Designing a minibinder for a KTSC domain-containing protein

How does a helical binder grip a surface that mixes negative charge with exposed hydrophobic groups? Our target, a KTSC domain-containing protein from Eubacterium, presents carboxylates among aromatic rings, with a loop carrying an arginine to one side. Burying these groups strips away their water, so the binder must offer suitable partners in return. Every structure and binding effect here is a prediction, and no binder was made or tested.

Target sequence: MVDICVVKRMLSEKYKIYNDKTKLCITQNIEVEFLENEITIMCWDFEYVYYSFDYRSEKEMFESINSFIETLIDRPVKIKEYYYKNKLYKRTLNQQDDKGVWKKIGSSKRFSIIFKRKNIKMVEKIFKNKKEERYECYIEGKR

Starting binder, 92 residues: MSILERLAARLRSFEKRLRRLLDRIENGEDDERAQERKMRRAVQLQRLLRRYGGYRNPEIRAILADIQPLVIRIFGRRYSIREILRYLGFYL

Here is the predicted structure of the unmutated complex.
């Protein structure tokens, strides 16, 4: 069984953050939380959970987690927020790959069924070099 | 650990997180984003339960019974009944 305290120490040494808390704040938008059998990456209000029992070693678990964190730091990240009648109903987390193509890596929704959408406002927030850039556009209610 | 034992462990961990979230809500800490994150994890765990038939396992059914009131008390505050039935039917 992978020891979460060992993985925490490895991450602390990598990012030079030393504290007794159950969280490491890598950036203001990337936090890592440690519990007995799981490590959770919280980024832009999205959650990614890694379980100790899914790995053969602390190194394997660390490398999986750190690889993801490094992409969140090193690659442009785009948050799309979708509003219907001024209510936020959908968020997506998107990451730009090595070829410049945006890939969706996370999503959350409030509505159960949305077949046609009218008066949809979409706001983009792009994070490059840890700086936020905002861009707004409107999406007509189409399939 | 077997697949079902791992799934039970994930559900117990999730129960603990739901209890912490409910405590925060009842103390006036109304964090809509935290509730959305837990909704997403609940849906993910439900998909695993379906994939592996875990909902038929007696231990897992007992854990789901412990989680059910938490789901209702947390998500009934912010989500419509239609959303809860659609996304979280296994917990109900």
């Amino acid at each position: 069984m992978v020891d979460i305290c060992v993985v925490k120490r490895m991450l602390s040494e990598k990012y030079k953050i030393y504290n007794d808390k159950t969280k490491l704040c890598i950036t203001q938008n990337i936090e890592v939380e440690f519990l007995e059998n799981e490590i959770t990456i919280m980024c832009w209000d999205f959650e990614y959970v890694y379980y100790s029992f899914d790995y053969r070693s602390e190194k394997e678990m660390f490398e999986s987690i750190n690889s993801f964190i490094e992409t969140l730091i090193d690659r442009p990240v785009k948050i799309k927020e979708y509003y219907y009648k001024n209510k936020l109903y959908k968020r997506t987390l998107n990451q730009q790959d090595d070829k410049g193509v945006w890939k969706k890596i996370g999503s959350s929704k409030r509505f159960s069924i949305i077949f046609k959408r009218k008066n949809i406002k979409m706001v983009e927030k792009i994070f490059k070099n840890k700086k936020e850039e905002r861009y707004e556009c409107y999406i007509e209610g189409k399939r | 650990m077997s697949i079902l034992e791992r799934l039970a462990a994930r559900l117990r961990s999730f129960e603990k997180r739901l209890r912490r979230l409910l405590d925060r809500i009842e103390n006036g800490e109304d964090d809509e984003r935290a509730q959305e994150r837990k909704m997403r994890r609940a849906v993910q765990l439900q998909r695993l339960l379906r994939r592996y038939g875990g909902y038929r396992n007696p231990e897992i059914r007992a854990i789901l019974a412990d989680i059910q009131p938490l789901v209702i008390r947390i998500f009934g505050r912010r989500y419509s009944i239609r959303e809860i039935l659609r996304y979280l039917g296994f917990y109900l």

Each mutant is built on the baseline, the best design so far, and compared with it.

We begin with R10N + S13T, in the binder's first helix. Arg10 rests on the target's Tyr51 and Phe53 and forms a salt bridge with its Asp54, while Ser13 hydrogen-bonds to target Glu38. The mutant is predicted to bind far less tightly than the baseline. No reliable binding geometry emerges, so we can only reason from the old contacts: asparagine lacks both arginine's reach and its charge.

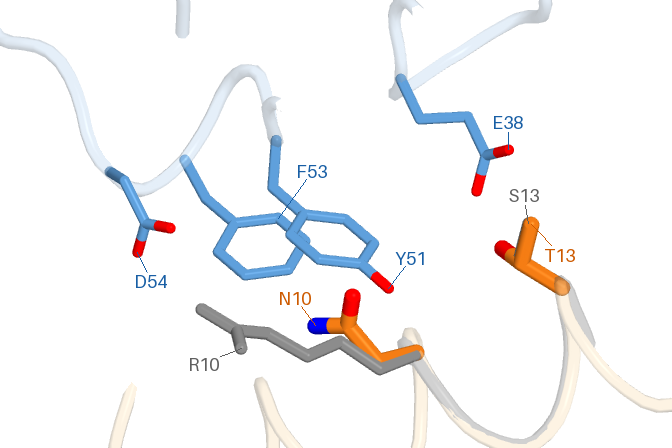
R10N + S13T laid onto the baseline pose near Glu38, Tyr51, Phe53 and Asp54, with old side chains gray, new ones orange and target residues blue. Dashes in these pictures mark polar contacts in a single prediction; the discussion ignores those that don't recur across predictions.

Consider M1P + R41H. The binder's Met1 touches target Phe53, and Arg41, in helix 2, bridges target Glu38 and Glu47 while lying against Val49. The model indicates severely impaired binding, with no dependable pose. A short, mostly neutral histidine probably cannot span two carboxylates, though proline may also contribute.

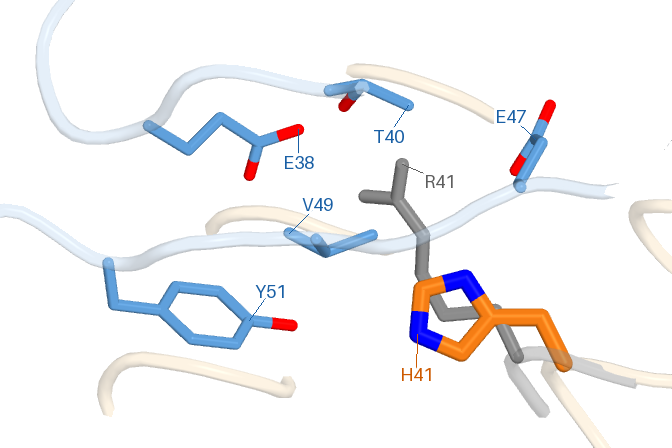
R41H near target Glu38, Glu47 and Val49.

In R37Y + R86H, binder Arg37 lies across target Asp45, Phe46 and Glu47, pairing with both acids; Arg86, in helix 4, has no lasting contact. This binder likely ranks far below the baseline. Its placement is uncertain, but tyrosine cannot replace those ionic pairs.

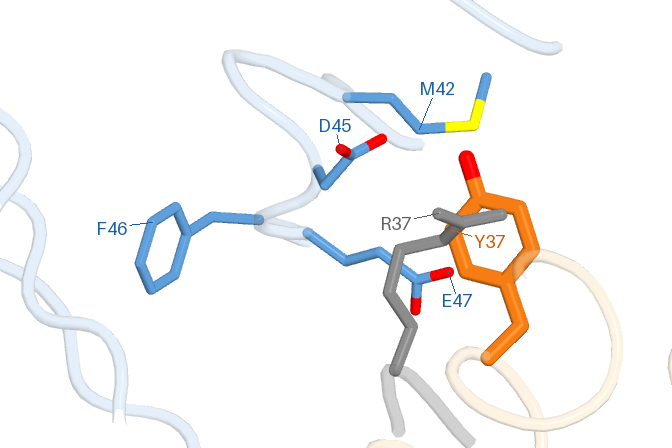
R37Y near target Asp45, Phe46 and Glu47.

R6D + R78W changes binder Arg6, which leans on target Phe53, and Arg78, in helix 3, which grazes target Arg110. The pair is expected to weaken the complex greatly. The pose is unresolved; plausibly, aspartate gives up the long side chain while bringing negative charge near target Asp54.

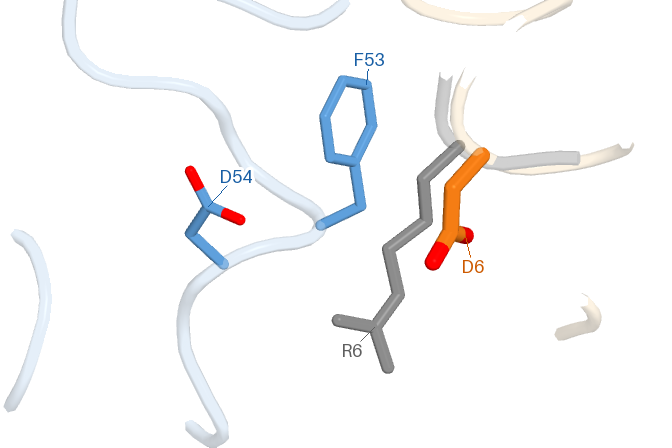
R6D near target Phe53 and Asp54.

R78W + E83D pairs the same tryptophan with a change at binder Glu83, which skims target Phe111 and Ser112. Predicted binding is far weaker, without a trustworthy pose. Such faint contacts explain little. Trp78 is a shared suspect in these two mutants, but is never tried alone.

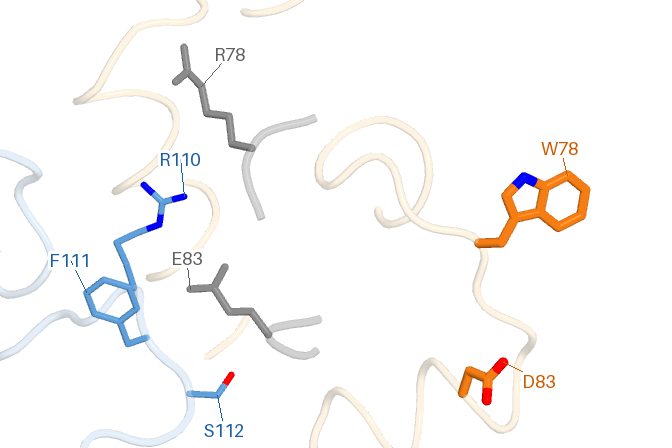
R78W + E83D laid onto the baseline pose near target Arg110, Phe111 and Ser112.

Now take R6L + R17F. Binder Arg6 covers target Phe53, while Arg17 bridges target Glu33 and Glu38, touches Leu35 and hydrogen-bonds to Thr40. Modelled binding is badly impaired, and no clear arrangement emerges. Hydrophobic replacements would leave Arg17's polar partners unsatisfied, a likely cost.

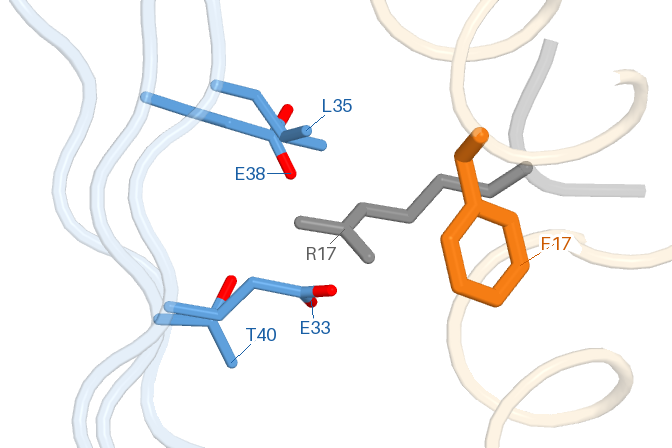
R17F near target Glu33, Leu35, Glu38 and Thr40.

S13A + E83A removes the binder hydroxyl that bonds to target Glu38 and the carboxylate that brushes Phe111 and Ser112. The mutant likely ranks below the baseline, and its pose is doubtful. Since the threonine mutant also lost, serine's small hydroxyl may suit position 13, although neither comparison isolates it.

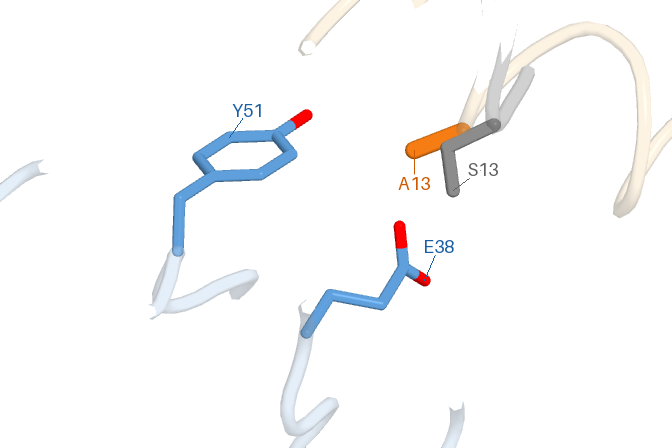
S13A near target Glu38 and Tyr51.

E59R + R86E reverses two binder charges, in helices 3 and 4, neither in sustained contact with the target. The swap is expected to weaken the complex sharply. No convincing pose results, and the contacts do not explain why.

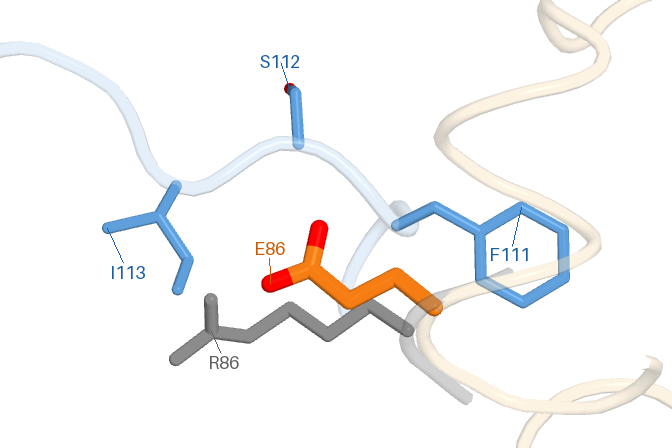
R86E near target Phe111, Ser112 and Ile113.

R10F + R41Q alters two binder arginines, the first paired with target Asp54 beside Tyr51 and Phe53, the second with Glu38 and Glu47. The computed complex is much less tight and has no settled geometry. Phenylalanine could meet the rings and glutamine could donate hydrogen bonds, but neither supplies the charge these acids probably need.

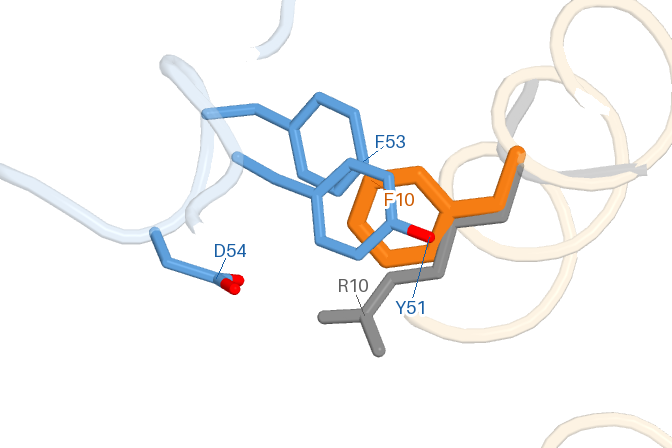
R10F laid onto the baseline pose near target Tyr51, Phe53 and Asp54.

R10Y + E36D revisits Arg10, with its ring contacts and salt bridge, and shortens binder Glu36, which just reaches target Arg110. The model gives strongly impaired binding and no reliable pose. An aromatic hydroxyl seems no substitute for arginine's charge, though Asp36 may share the blame.

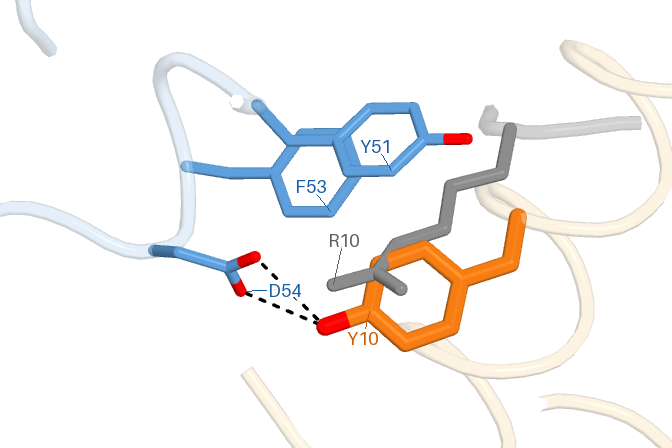
R10Y near target Tyr51, Phe53 and Asp54.

K38Q + R40N lies in helix 2. Binder Lys38 pairs with target Glu47, while Arg40 only brushes Glu47, Tyr48 and Ser107. This binder likely ranks far above the baseline, and both mutations carry forward. Gln38 hydrogen-bonds to Glu47, and Asn40 settles against target Ser108 and bonds to the backbone of Lys109. Binder Arg37 loses its bridge to Glu47. Compact amides may fit this edge better while relieving a crowd of positive charges, but we cannot divide the credit.

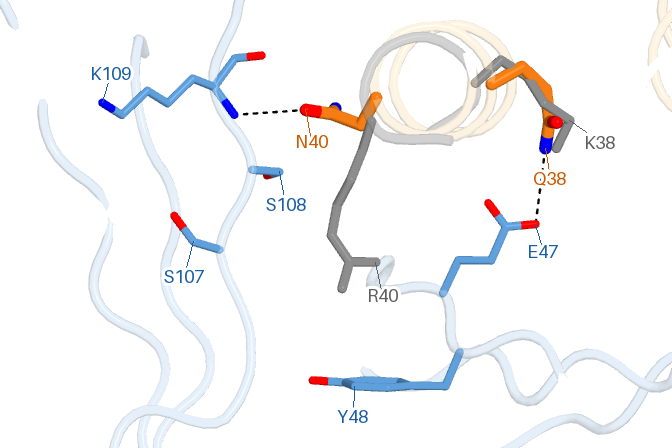
K38Q + R40N near target Glu47, Ser108 and Lys109.

Next is E36Y + G89D. Binder Glu36 now lies against target Arg110 in a salt bridge; Gly89, in helix 4, makes no regular contact. The mutations are expected to strengthen the complex, and both enter the baseline. Tyr36 still rests on Arg110, Asp89 finds no partner, and binder Arg33 is no longer close to target Arg91. Easing that repulsion may help, as may a ring beside a cation.

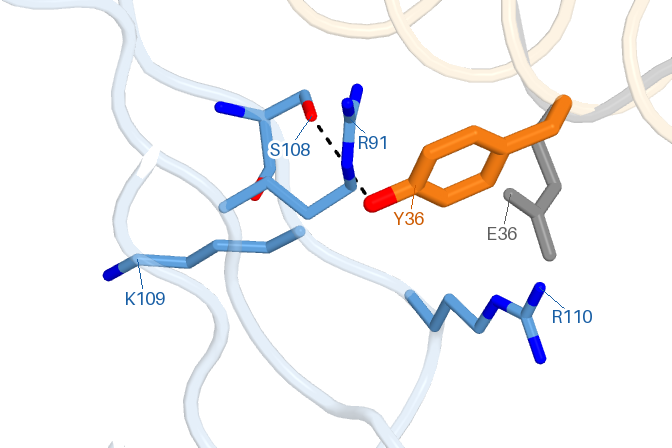
E36Y near target Arg91, Lys109 and Arg110.

Q44R + L85F changes binder residues in helices 2 and 4 that lack persistent target contacts. The mutant is predicted to bind more tightly and becomes the baseline. Arg44 forms a salt bridge with target Glu47, against which binder Arg41 now also packs. Phe85 gains no contact, and binder Met39, Val43 and Tyr79 leave target Phe111. The new ionic pair is the likeliest benefit.

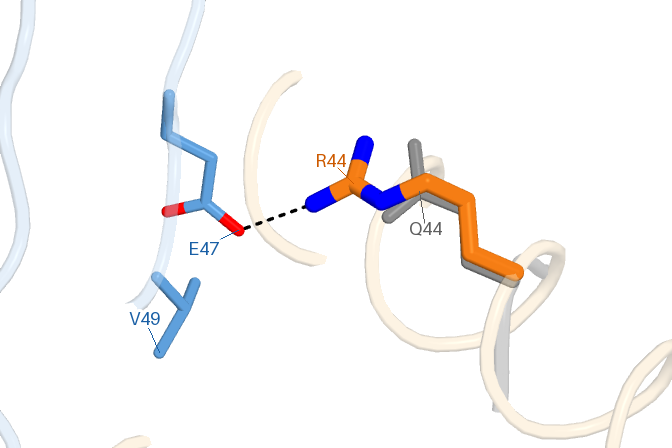
Q44R near target Glu47 and Val49.

R44E + R86F replaces that partner of Glu47, along with binder Arg86, now grazing target Ser112 and Ile114. The model reports impaired binding. Glu44 makes no stable contact, Phe86 only skims Ser112, and Arg41 stops packing against Glu47. Although Arg37 regains its bridge there, an acid in place of Arg44 probably suits Glu47 poorly.

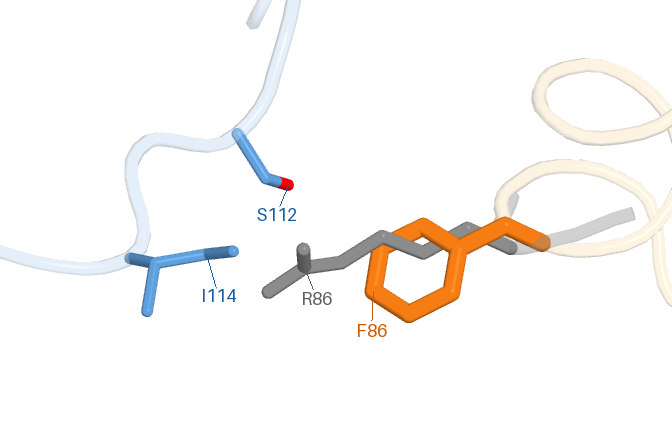
R86F near target Ser112 and Ile114.

In L22K + M39S, binder Leu22 has no steady target partner, and Met39 rests on target Arg110. The mutant likely ranks below the baseline. Lys22 gains nothing, while Ser39 and binder Tyr79 touch target Phe111. Tyr79 loses its bond to the Arg110 backbone, and Arg37 its bridge to Asp45. Methionine's bulk may position the loop, or lysine may disturb the binder's fold.

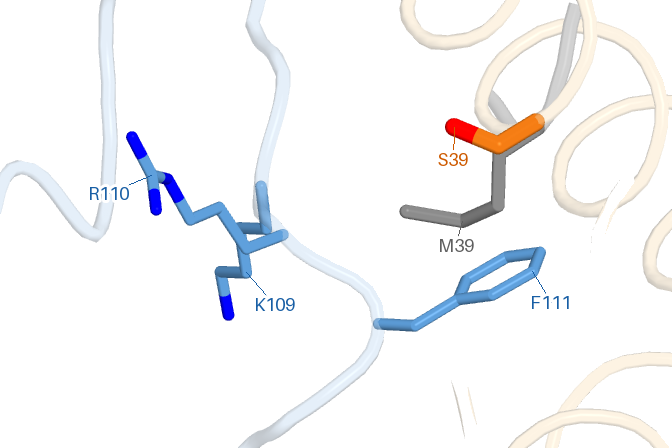
M39S near target Lys109, Arg110 and Phe111.

Y36E + V71I restores glutamate where the binder's tyrosine meets target Arg110, and enlarges Val71, a helix 3 residue without regular target contact. The complex is expected to stay about as strong, so the baseline stands. Binder Glu36 and Glu32 both bridge Arg110, and Met39 and Tyr79 meet Phe111, but Tyr79's backbone bond and a bridge from Arg6 to target Asp54 disappear. These exchanges may cancel, which cautions against crediting Tyr36 alone for the earlier gain.

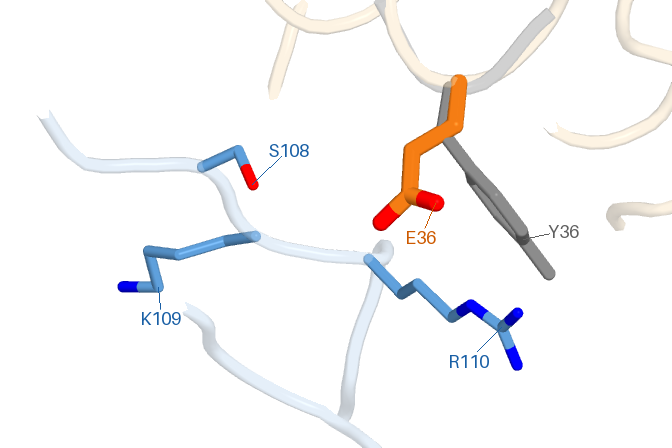
Y36E near target Ser108, Lys109 and Arg110.

R10Q + K16R changes binder Arg10, still on Tyr51, Phe53 and Asp54, and Lys16, which pairs with the target's Glu36. Binding is predicted to be far weaker. Gln10 keeps the ring contacts but loses the salt bridge, and Arg16 hardly reaches its acid. Tyr79's backbone bond and Arg41's packing on Glu47 also go, despite added contacts with Phe111. As with asparagine, phenylalanine and tyrosine at position 10, lost charge is a plausible cause.

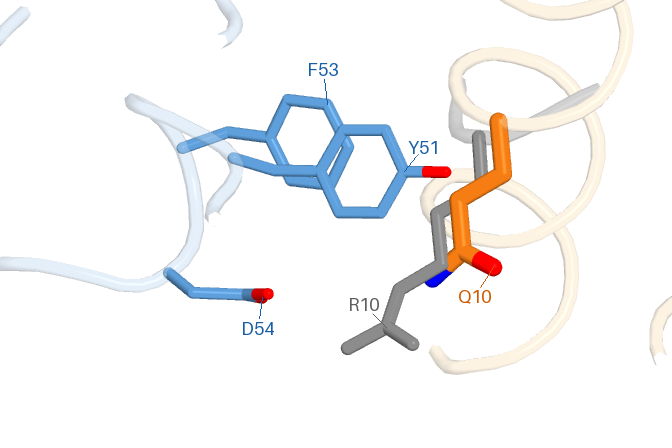
R10Q near target Tyr51, Phe53 and Asp54.

The best design combines E36Y + K38Q + R40N + Q44R + L85F + G89D. It is predicted to bind far better than the start, with a confidently modelled interface.

Final sequence: MSILERLAARLRSFEKRLRRLLDRIENGEDDERAQYRQMNRAVRLQRLLRRYGGYRNPEIRAILADIQPLVIRIFGRRYSIREIFRYLDFYL

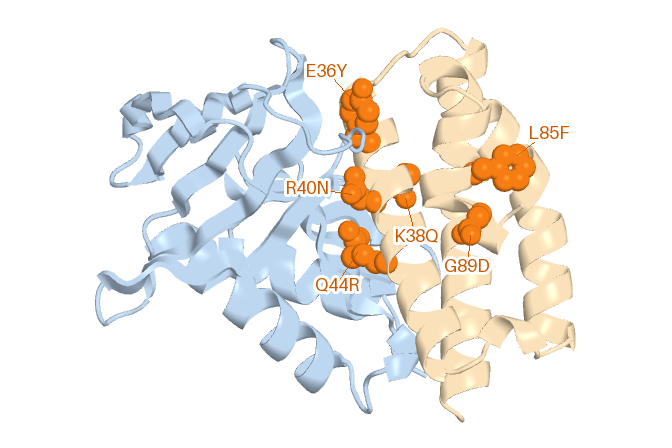
The final complex, target pale blue and binder pale orange, with side chains that differ from the start as orange spheres.

What does this target want? The predictions favor long, positive side chains facing its acids: binder Arg6 and Arg10 at Phe53 and Asp54, Arg17 at Glu33 and Glu38, Arg37 at Asp45, and Arg41 and Arg44 at Glu47. Binder Ser13 and Lys16 complete this network.

They also favor neutral amides at binder positions 38 and 40. Along the target's loop, Met39 supplies packing, Tyr79 and Tyr87 bond to the backbone, and position 36 accepts tyrosine or glutamate opposite Arg110.

The predictions argue against exchanging the bridging arginines for rings, amides or acids, or pursuing Phe111 contacts at the cost of polar bonds. Even lightly engaged positions such as binder 78, 83 and 86 deserve caution. Because mutations always came in pairs, each single-residue preference remains an inference.